# Mutating a minibinder against antibiotic biosynthesis monooxygenase

The target is antibiotic biosynthesis monooxygenase from Actinomycetes.

Target sequence: MALTVLLDLRLKPEALTGAPAMLRDILAGTRAFAGCLGVDVLVDSVDPAHVILMERWESVEADAAYREWRAGDGATELGSLLAVAPQLSMFETASDI

Starting binder sequence: RSLRGLSNEELFRRIERVLERYEEYYRDEALRELYELLKRDPTEENRRRFKERAREVFGESNPDAYLALARYADYLRVERR

Predicted structure:
């Protein structure tokens, strides 16, 4: 079953200039990872430091494999951009609403 | 939707693979104790406590590790007690 993941990022003010390039590089790896169906980058319309990554995954298993890869061999410099720990939440699409 | 294909035993092995990679785990007694408690007694409260400590230890310094730990913990089958 397909999964939507929202990753809530709060960027450091000093990271705003460089973050688009770094996120682009990170998301290239995300979009290429087995089971990724795509990623939309949502920027808060009034706070440019607030970014949501809306990721779509083929399955819970694909999402989990991706997270573990990033925790190991796929590690990134994401932490250097963040003012606080990111928040992650998972959703399934409700087809009957 | 129930988690397909991953038993609690498999999920704990995956959590351990992540934790054991990082010096911070070995240095933080509270995180180690909360992890062992979660393994012995997988409840909603023990999952919450483990995830919160993992966030305190890794959330800013290594968010990739924190997100993996939190994600695997979320898939655990836990009791409401």
């Amino acid at each position: 079953m397909a999964l939507t993941v929202l990753l809530d990022l709060r960027l450091k003010p000093e990271a705003l200039t460089g973050a688009p390039a770094m996120l682009r590089d990170i998301l290239a790896g995300t979009r290429a990872f087995a089971g990724c169906l795509g990623v939309d980058v949502l920027v808060d319309s009034v706070d440019p430091a607030h970014v949501i990554l809306m990721e779509r995954w083929e399955s819970v298993e694909a999402d989990a494999a991706y997270r573990e890869w990033r925790a190991g061999d796929g590690a990134t410099e994401l932490g250097s951009l963040l003012a606080v720990a990111p928040q992650l939440s998972m959703f399934e699409t409700a087809s009957d609403i | 939707r129930s988690l397909r294909g991953l038993s609690n035993e498999e999920l704990f092995r995956r959590i351990e693979r992540v934790l054991e990679r990082y010096e911070e785990y070995y240095r933080d007694e509270a995180l180690r104790e909360l992890y062992e408690l979660l393994k012995r007694d997988p409840t909603e409260e023990n999952r919450r406590r483990f995830k919160e400590r993992a966030r305190e230890v890794f959330g800013e310094s290594n968010p990739d590790a924190y997100l993996a730990l939190a994600r695997y913990a979320d898939y655990l089958r836990v009791e409401r007690r």

All structures and binding outcomes here are computed predictions, untested by experiment.

## Mutant 1

Q: Do glycine in place of the binder's Ser2, isoleucine in place of Val18 and glutamate in place of Asp64 affect binding?

A: They seem to: predicted binding improves, and this mutant becomes the parent for further mutations. Glu64 keeps aspartate's hydrogen bonds to target Thr76 and adds packing against Thr76 and Leu78. Gly2 gains a backbone hydrogen bond to target Glu61, while Ile18 loses valine's contact with target Ala71. No single mutation can take the credit.

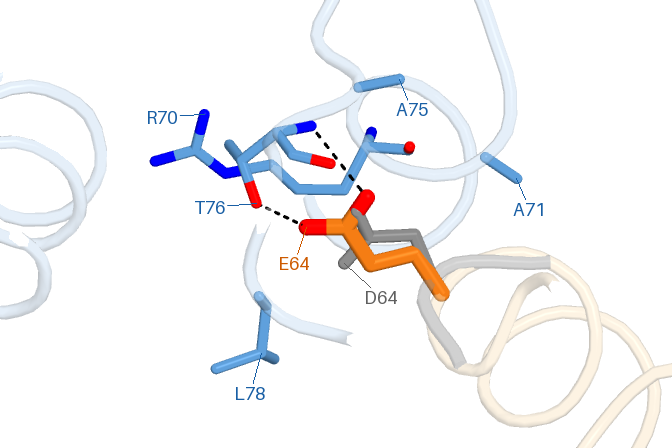
Glutamate in place of Asp64, with the old side chain gray, the new one orange and target residues, including Arg70, Thr76 and Leu78, blue. Each close-up shows one of several predicted models, with close polar atoms joined by dashes; the text follows the consensus of the predictions, so the two can differ.

## Mutant 2

Q: Do proline in place of the binder's Leu67 and phenylalanine in place of Tyr72 tighten or loosen the modelled complex?

A: They loosen it greatly, leaving no reliable placement for the binder. In the parent, which is kept, Leu67 rests against the target's nonpolar Leu7, Pro86 and Leu88, and Tyr72 hydrogen-bonds to target Glu68. Proline may disrupt the binder's helix, though its effect is not isolated.

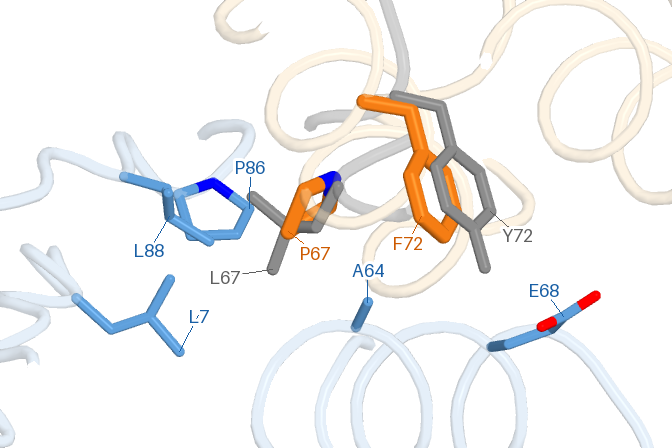
Proline in place of Leu67 and phenylalanine in place of Tyr72, with target Leu7, Glu68 and Leu88.

## Mutant 3

Q: With tyrosine in place of the binder's Leu67, mutant and parent bind about equally. True or false?

A: False; predicted binding is far worse, and the parent stays. No convincing bound arrangement emerges. The nonpolar patch that accommodates leucine probably cannot fit a larger ring with a polar hydroxyl.

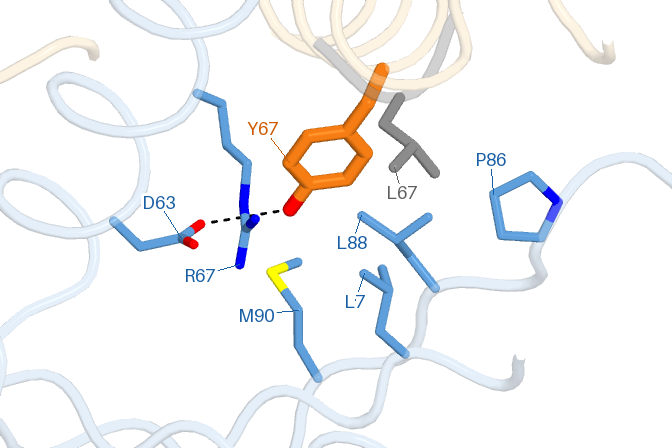
Tyrosine in place of Leu67, with target Leu7, Pro86 and Leu88.

## Mutant 4

Q: Are tyrosine in place of the binder's Glu60 and valine in place of both Glu64 and Leu67 likely to harm binding?

A: Yes, severe harm is predicted, so the parent stays. The binder's placement is uncertain. Valine cannot make glutamate's side-chain hydrogen bonds and reaches less far than leucine; either could contribute.

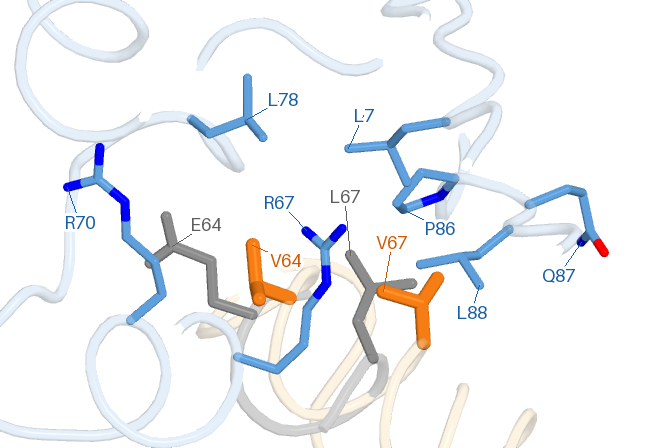
Valine in place of Glu64 and Leu67, with target Leu7, Arg70 and Leu78.

## Mutant 5

Q: What do isoleucine in place of the binder's Glu60, valine in place of Pro63 and alanine in place of Tyr75 do to binding?

A: They impair predicted binding and are dropped. Ile60 gains packing against target Leu82 and Val84, and Val63 keeps proline's partners. However, Ala75 loses tyrosine's contacts with target Val60 and Met90, and binder Glu64 loses its bond to the backbone of target Thr76. These losses may outweigh the gains.

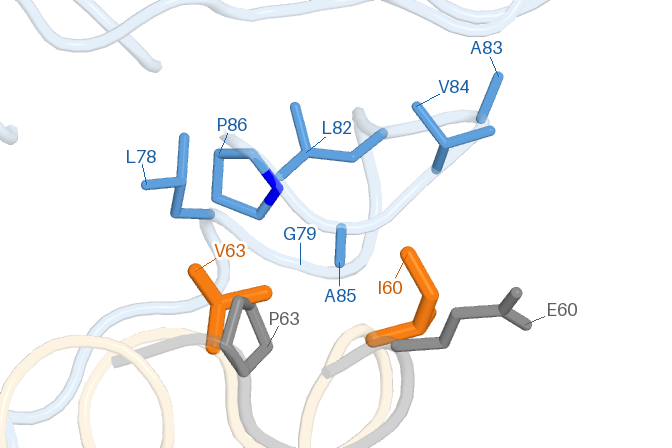
Valine in place of Pro63 and isoleucine in place of Glu60, with target Leu82, Val84 and Pro86.

## Mutant 6

Q: Does the binder gain or lose affinity with methionine in place of Glu64?

A: It loses much predicted affinity, so glutamate stays. Methionine still touches target Arg70 but gives up Leu78 and all contact with Thr76. Since the two side chains are similar in length, the hydrogen-bonding carboxylate probably matters.

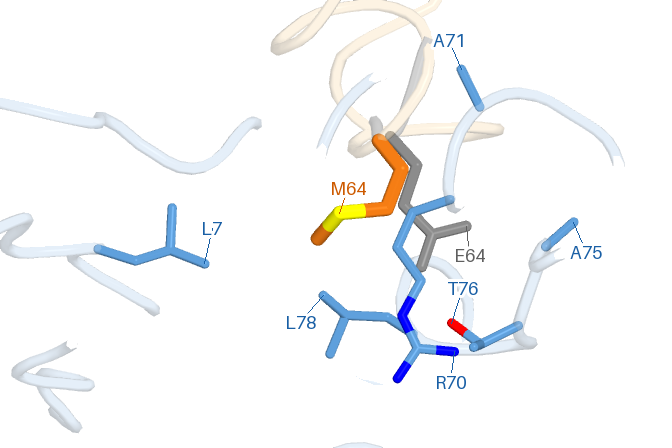
Methionine in place of Glu64, with target Arg70, Thr76 and Leu78.

## Mutant 7

Q: Does leucine in place of the binder's Tyr72 affect binding?

A: It seems to: predicted binding improves, making this the new parent. Leucine still packs against target Glu68, without tyrosine's hydrogen bond or its contact with target Ala64. Binder Arg14 now forms a salt bridge to Glu68, perhaps because the smaller leucine leaves room.

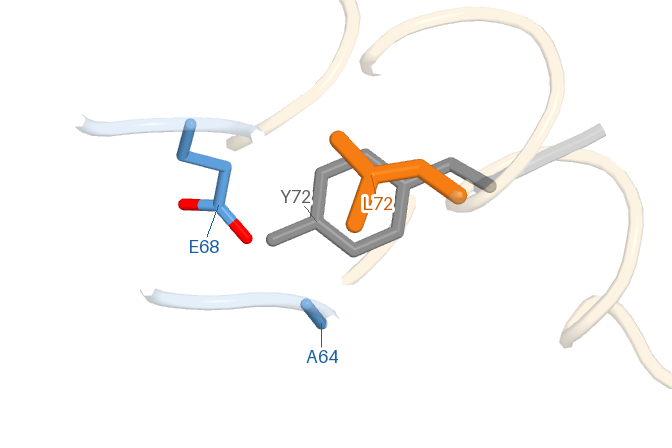
Leucine in place of Tyr72, with target Ala64 and Glu68.

## Mutant 8

Q: Do threonine in place of the binder's Arg55, phenylalanine in place of Pro63 and valine in place of Tyr75 tighten or loosen the modelled complex?

A: They loosen it greatly and are discarded. Phe63 adds contact with target Leu78, but Thr55 loses target Ala85, and Val75 gives up most of tyrosine's packing and its hydrogen bond to target Asp63. Binder Glu64 also loses part of its hold on target Thr76. The damage may be shared.

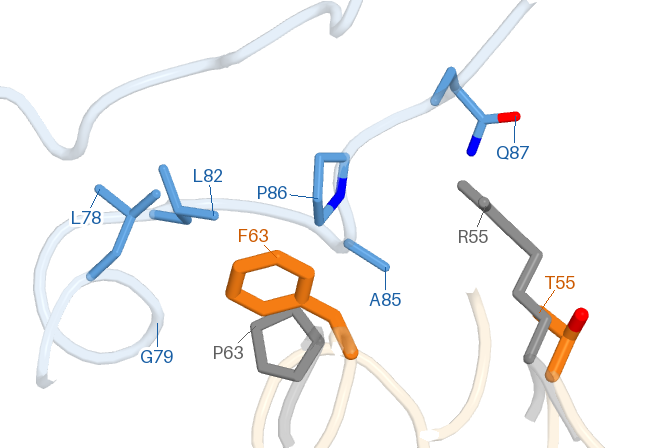
Phenylalanine in place of Pro63 and threonine in place of Arg55, with target Leu78, Ala85 and Pro86.

## Mutant 9

Q: With tyrosine in place of both Arg14 and Gly59, the binder binds about as well as its parent. True or false?

A: False; predicted binding is far worse, and the parent stays. Tyr59 hydrogen-bonds to the backbone of target Ala83, Val84 and Ala85. Yet Tyr14 cannot form arginine's salt bridge, although binder Arg17 supplies one, and binder Pro63 loses target Leu82 and Pro86. The new bonds may come at the expense of neighbouring packing.

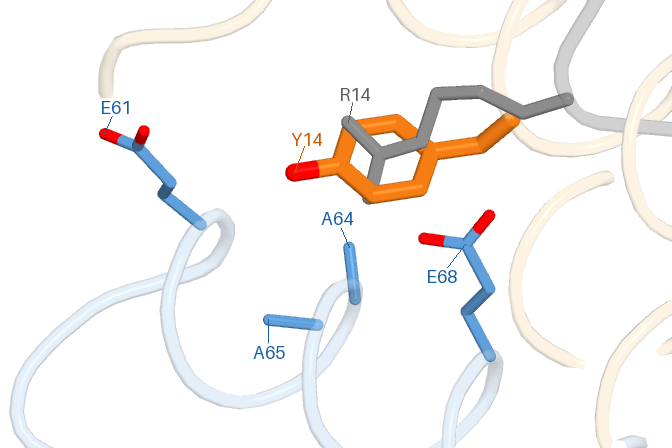
Tyrosine in place of Arg14, with target Ala64 and Glu68.

## Mutant 10

Q: Are valine in place of the binder's Glu60 and threonine in place of Arg71 likely to harm binding?

A: No, they are predicted to help, and both enter the parent. Position 60 shifts from target Ala85 to Val84, a suitable nonpolar partner for valine. Thr71 keeps target Arg67 but loses the salt bridge to Asp63 and packing against Leu88 and Met90; binder Asp74 now meets Met90. The contacts do not clearly explain the gain or show which mutation supplies it.

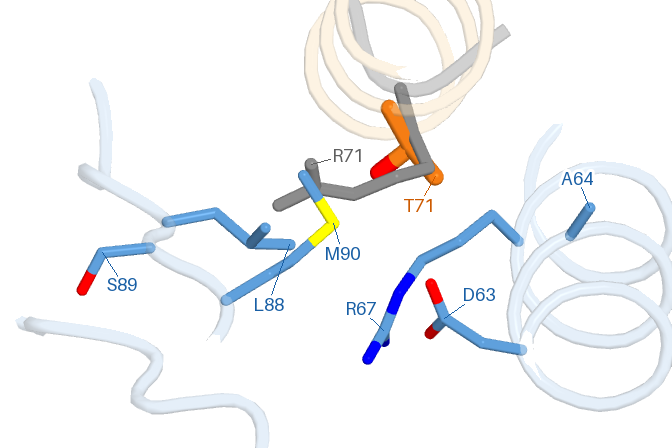
Threonine in place of Arg71, with target Asp63, Arg67 and Met90.

## Mutant 11

Q: What do arginine in place of the binder's Ile18 and histidine in place of Pro63 do to binding?

A: They sharply impair predicted binding, and neither is kept. Arg18 gains a salt bridge to target Glu68 while binder Arg14 loses its own. His63 trades target Gly79 for Leu78 and Ala85, and its polar ring may suit this nonpolar surface poorly.

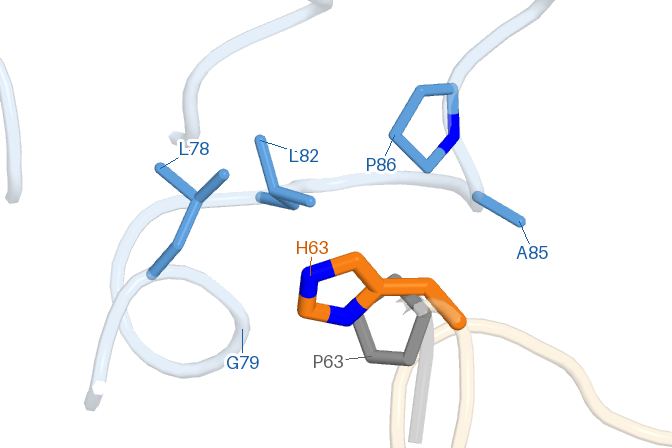
Histidine in place of Pro63, with target Leu78, Gly79 and Leu82.

## Mutant 12

Q: Does the binder gain or lose affinity with glutamate in place of both Arg55 and Tyr66, and arginine in place of Val60?

A: It loses predicted affinity, so the parent stays. The mutated positions keep their partners, and Glu55 adds a hydrogen bond to target Gln87. Binder Tyr75 loses target Ala64, but the contacts otherwise explain little.

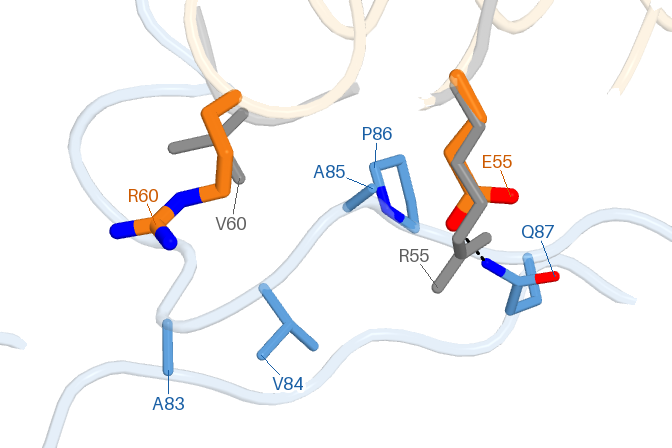
Glutamate in place of Arg55 and arginine in place of Val60, with target Val84, Ala85 and Gln87.

## Mutant 13

Q: Does serine in place of the binder's Ala68 affect binding?

A: It seems to: predicted binding weakens greatly, so alanine stays. Both residues lie against target Arg67, but with serine, binder Leu72 loses target Glu68. A hydroxyl may be costly to bury here, and serine is also less suited to a helix.

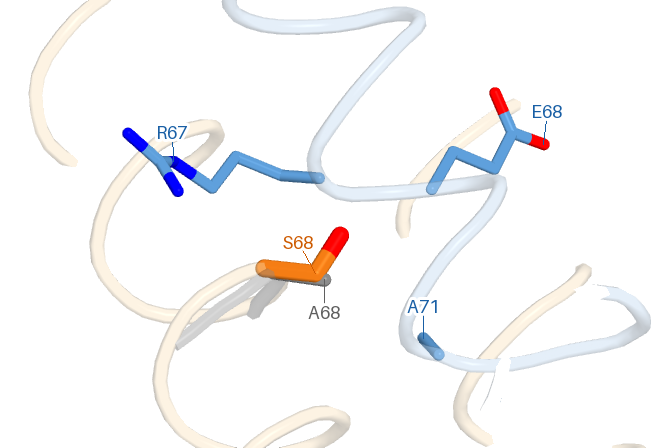
Serine in place of Ala68, with target Arg67, Glu68 and Ala71.

## Mutant 14

Q: Do phenylalanine in place of the binder's Ile18, isoleucine in place of Pro63 and valine in place of Ala68 tighten or loosen the modelled complex?

A: They loosen it greatly and are dropped. The larger side chains add packing against target Ala71, Leu78 and Glu68, respectively, but binder Tyr22 and Glu64 lose their hydrogen bonds to the target's backbone. Extra bulk may push these partners out of alignment.

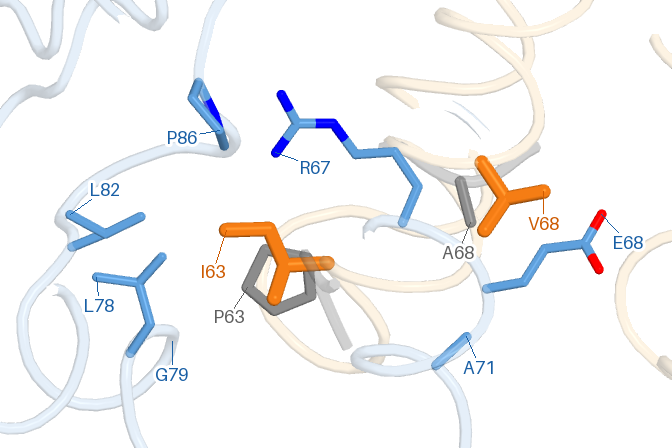
Isoleucine in place of Pro63 and valine in place of Ala68, with target Arg67, Glu68 and Leu78.

## Mutant 15

Q: With aspartate in place of the binder's Glu64, mutant and parent bind about equally. True or false?

A: True, predicted binding is similar, and the parent keeps glutamate. Aspartate loses target Ala75 and Leu78 but preserves the hydrogen bonds to Thr76. The carboxylate appears to matter more than side-chain length.

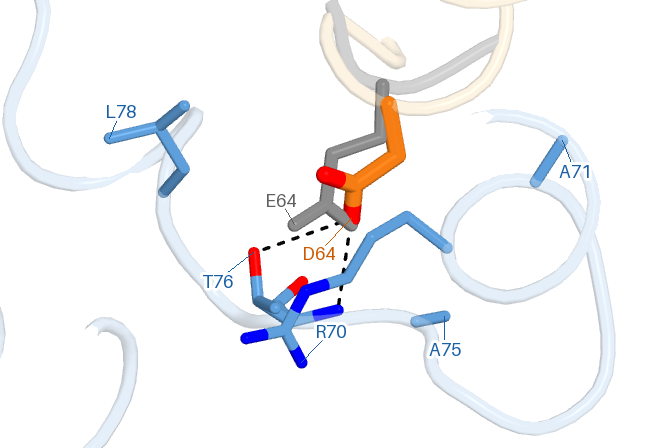
Aspartate in place of Glu64, with target Arg70, Thr76 and Leu78.

## Mutant 16

Q: Is leucine in place of the binder's Gly59 likely to harm binding?

A: Yes, severe harm is predicted, so glycine stays. Glycine only grazes target Ala85 and Pro86, whereas leucine packs against Ala85, which does not explain the loss. This position may need glycine's small size or backbone freedom.

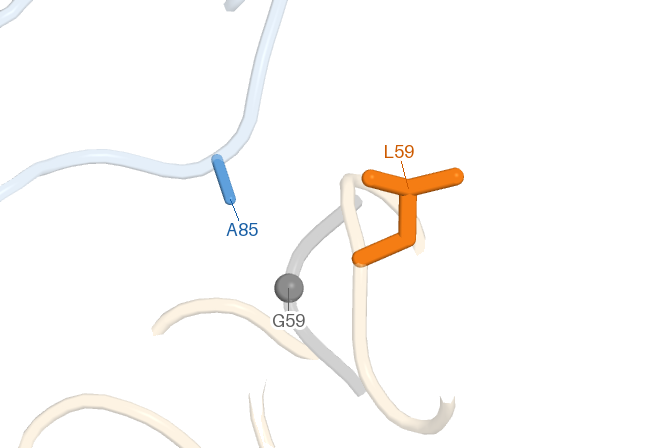
Leucine in place of Gly59, with target Ala85.

## Mutant 17

Q: What do isoleucine in place of the binder's Ala70 and leucine in place of Val78 do to binding?

A: They leave predicted binding essentially unchanged, and the parent stays. Neither original residue has a lasting target contact. Ile70 merely brushes target Leu88 and binder Leu78 finds no partner, so both positions seem peripheral.

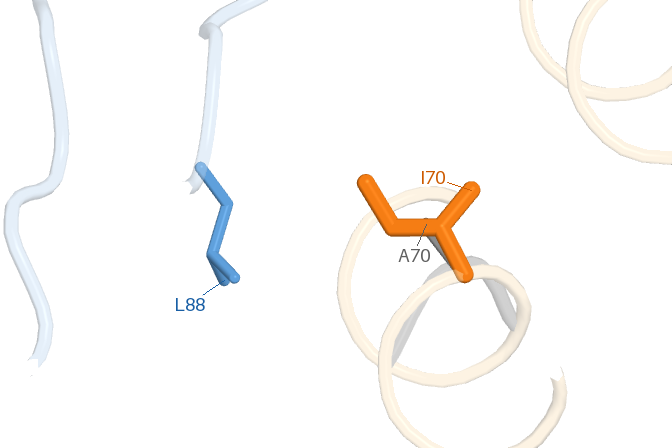
Isoleucine in place of Ala70, with target Leu88.

## Mutant 18

Q: Does the binder gain or lose affinity with asparagine in place of Arg14, glutamine in place of Pro63 and tyrosine in place of Ala65?

A: It loses much predicted affinity, and the parent stays. Asn14 lacks the salt bridge to target Glu68, and Gln63 exchanges target Gly79 and Leu82 for Leu78. Tyr65, like alanine, only skims target Ala71, which loses its hydrogen bond from binder Tyr22. Several losses probably combine.

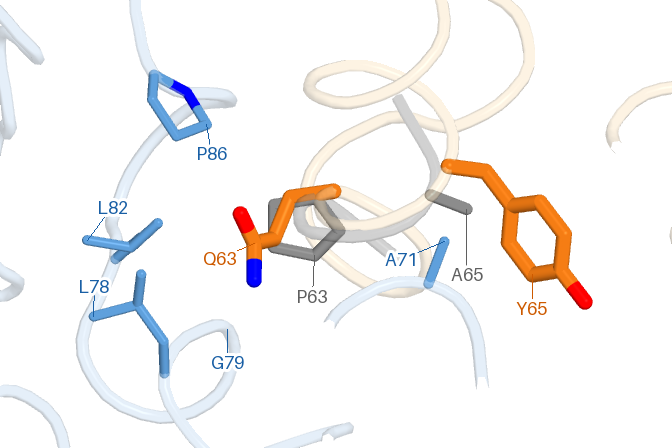
Glutamine in place of Pro63 and tyrosine in place of Ala65, with target Ala71, Leu78 and Pro86.

## What the target wants

The best design is mutant 10, predicted to bind far better than the starting binder. It carries Gly2, Ile18, Val60, Glu64, Thr71 and Leu72.

Final binder sequence: RGLRGLSNEELFRRIERILERYEEYYRDEALRELYELLKRDPTEENRRRFKERAREVFGVSNPEAYLALATLADYLRVERR

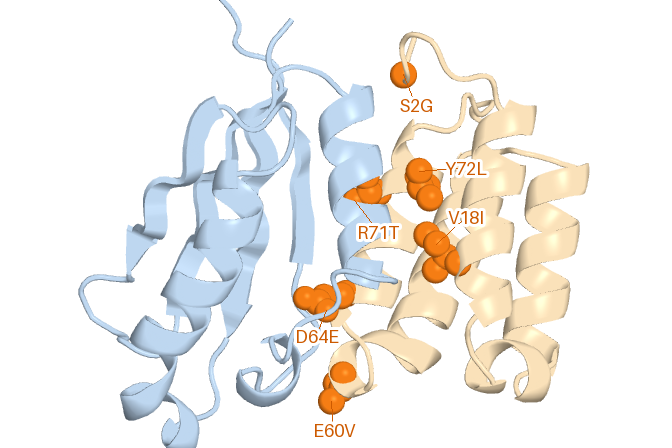
The final complex, with the target pale blue, the binder pale orange and side chains that differ from the start as orange spheres.

The predictions favor an interface built on the binder's fifth helix. It works best with glutamate or aspartate at 64 to hydrogen-bond with target Thr76, leucine at 67 against target Leu7, Pro86 and Leu88, and a small alanine at 68 against target Arg67. Leucine is preferred to tyrosine at 72, possibly because it lets binder Arg14 pair with target Glu68.

Binder Pro63, against target Gly79, Leu82 and Pro86, and binder Tyr75, across target Val60, Ala64 and Met90, also appear worth keeping, although neither is mutated alone. The binder's Val60 and Thr71 are favored as a pair.

The predictions argue against removing the binder's carboxylate at 64 or placing tyrosine at 67, serine at 68 or a bulky residue at 59. They rarely favor new contacts that come at the cost of the hydrogen bonds to the backbone of target Ala71 and Thr76.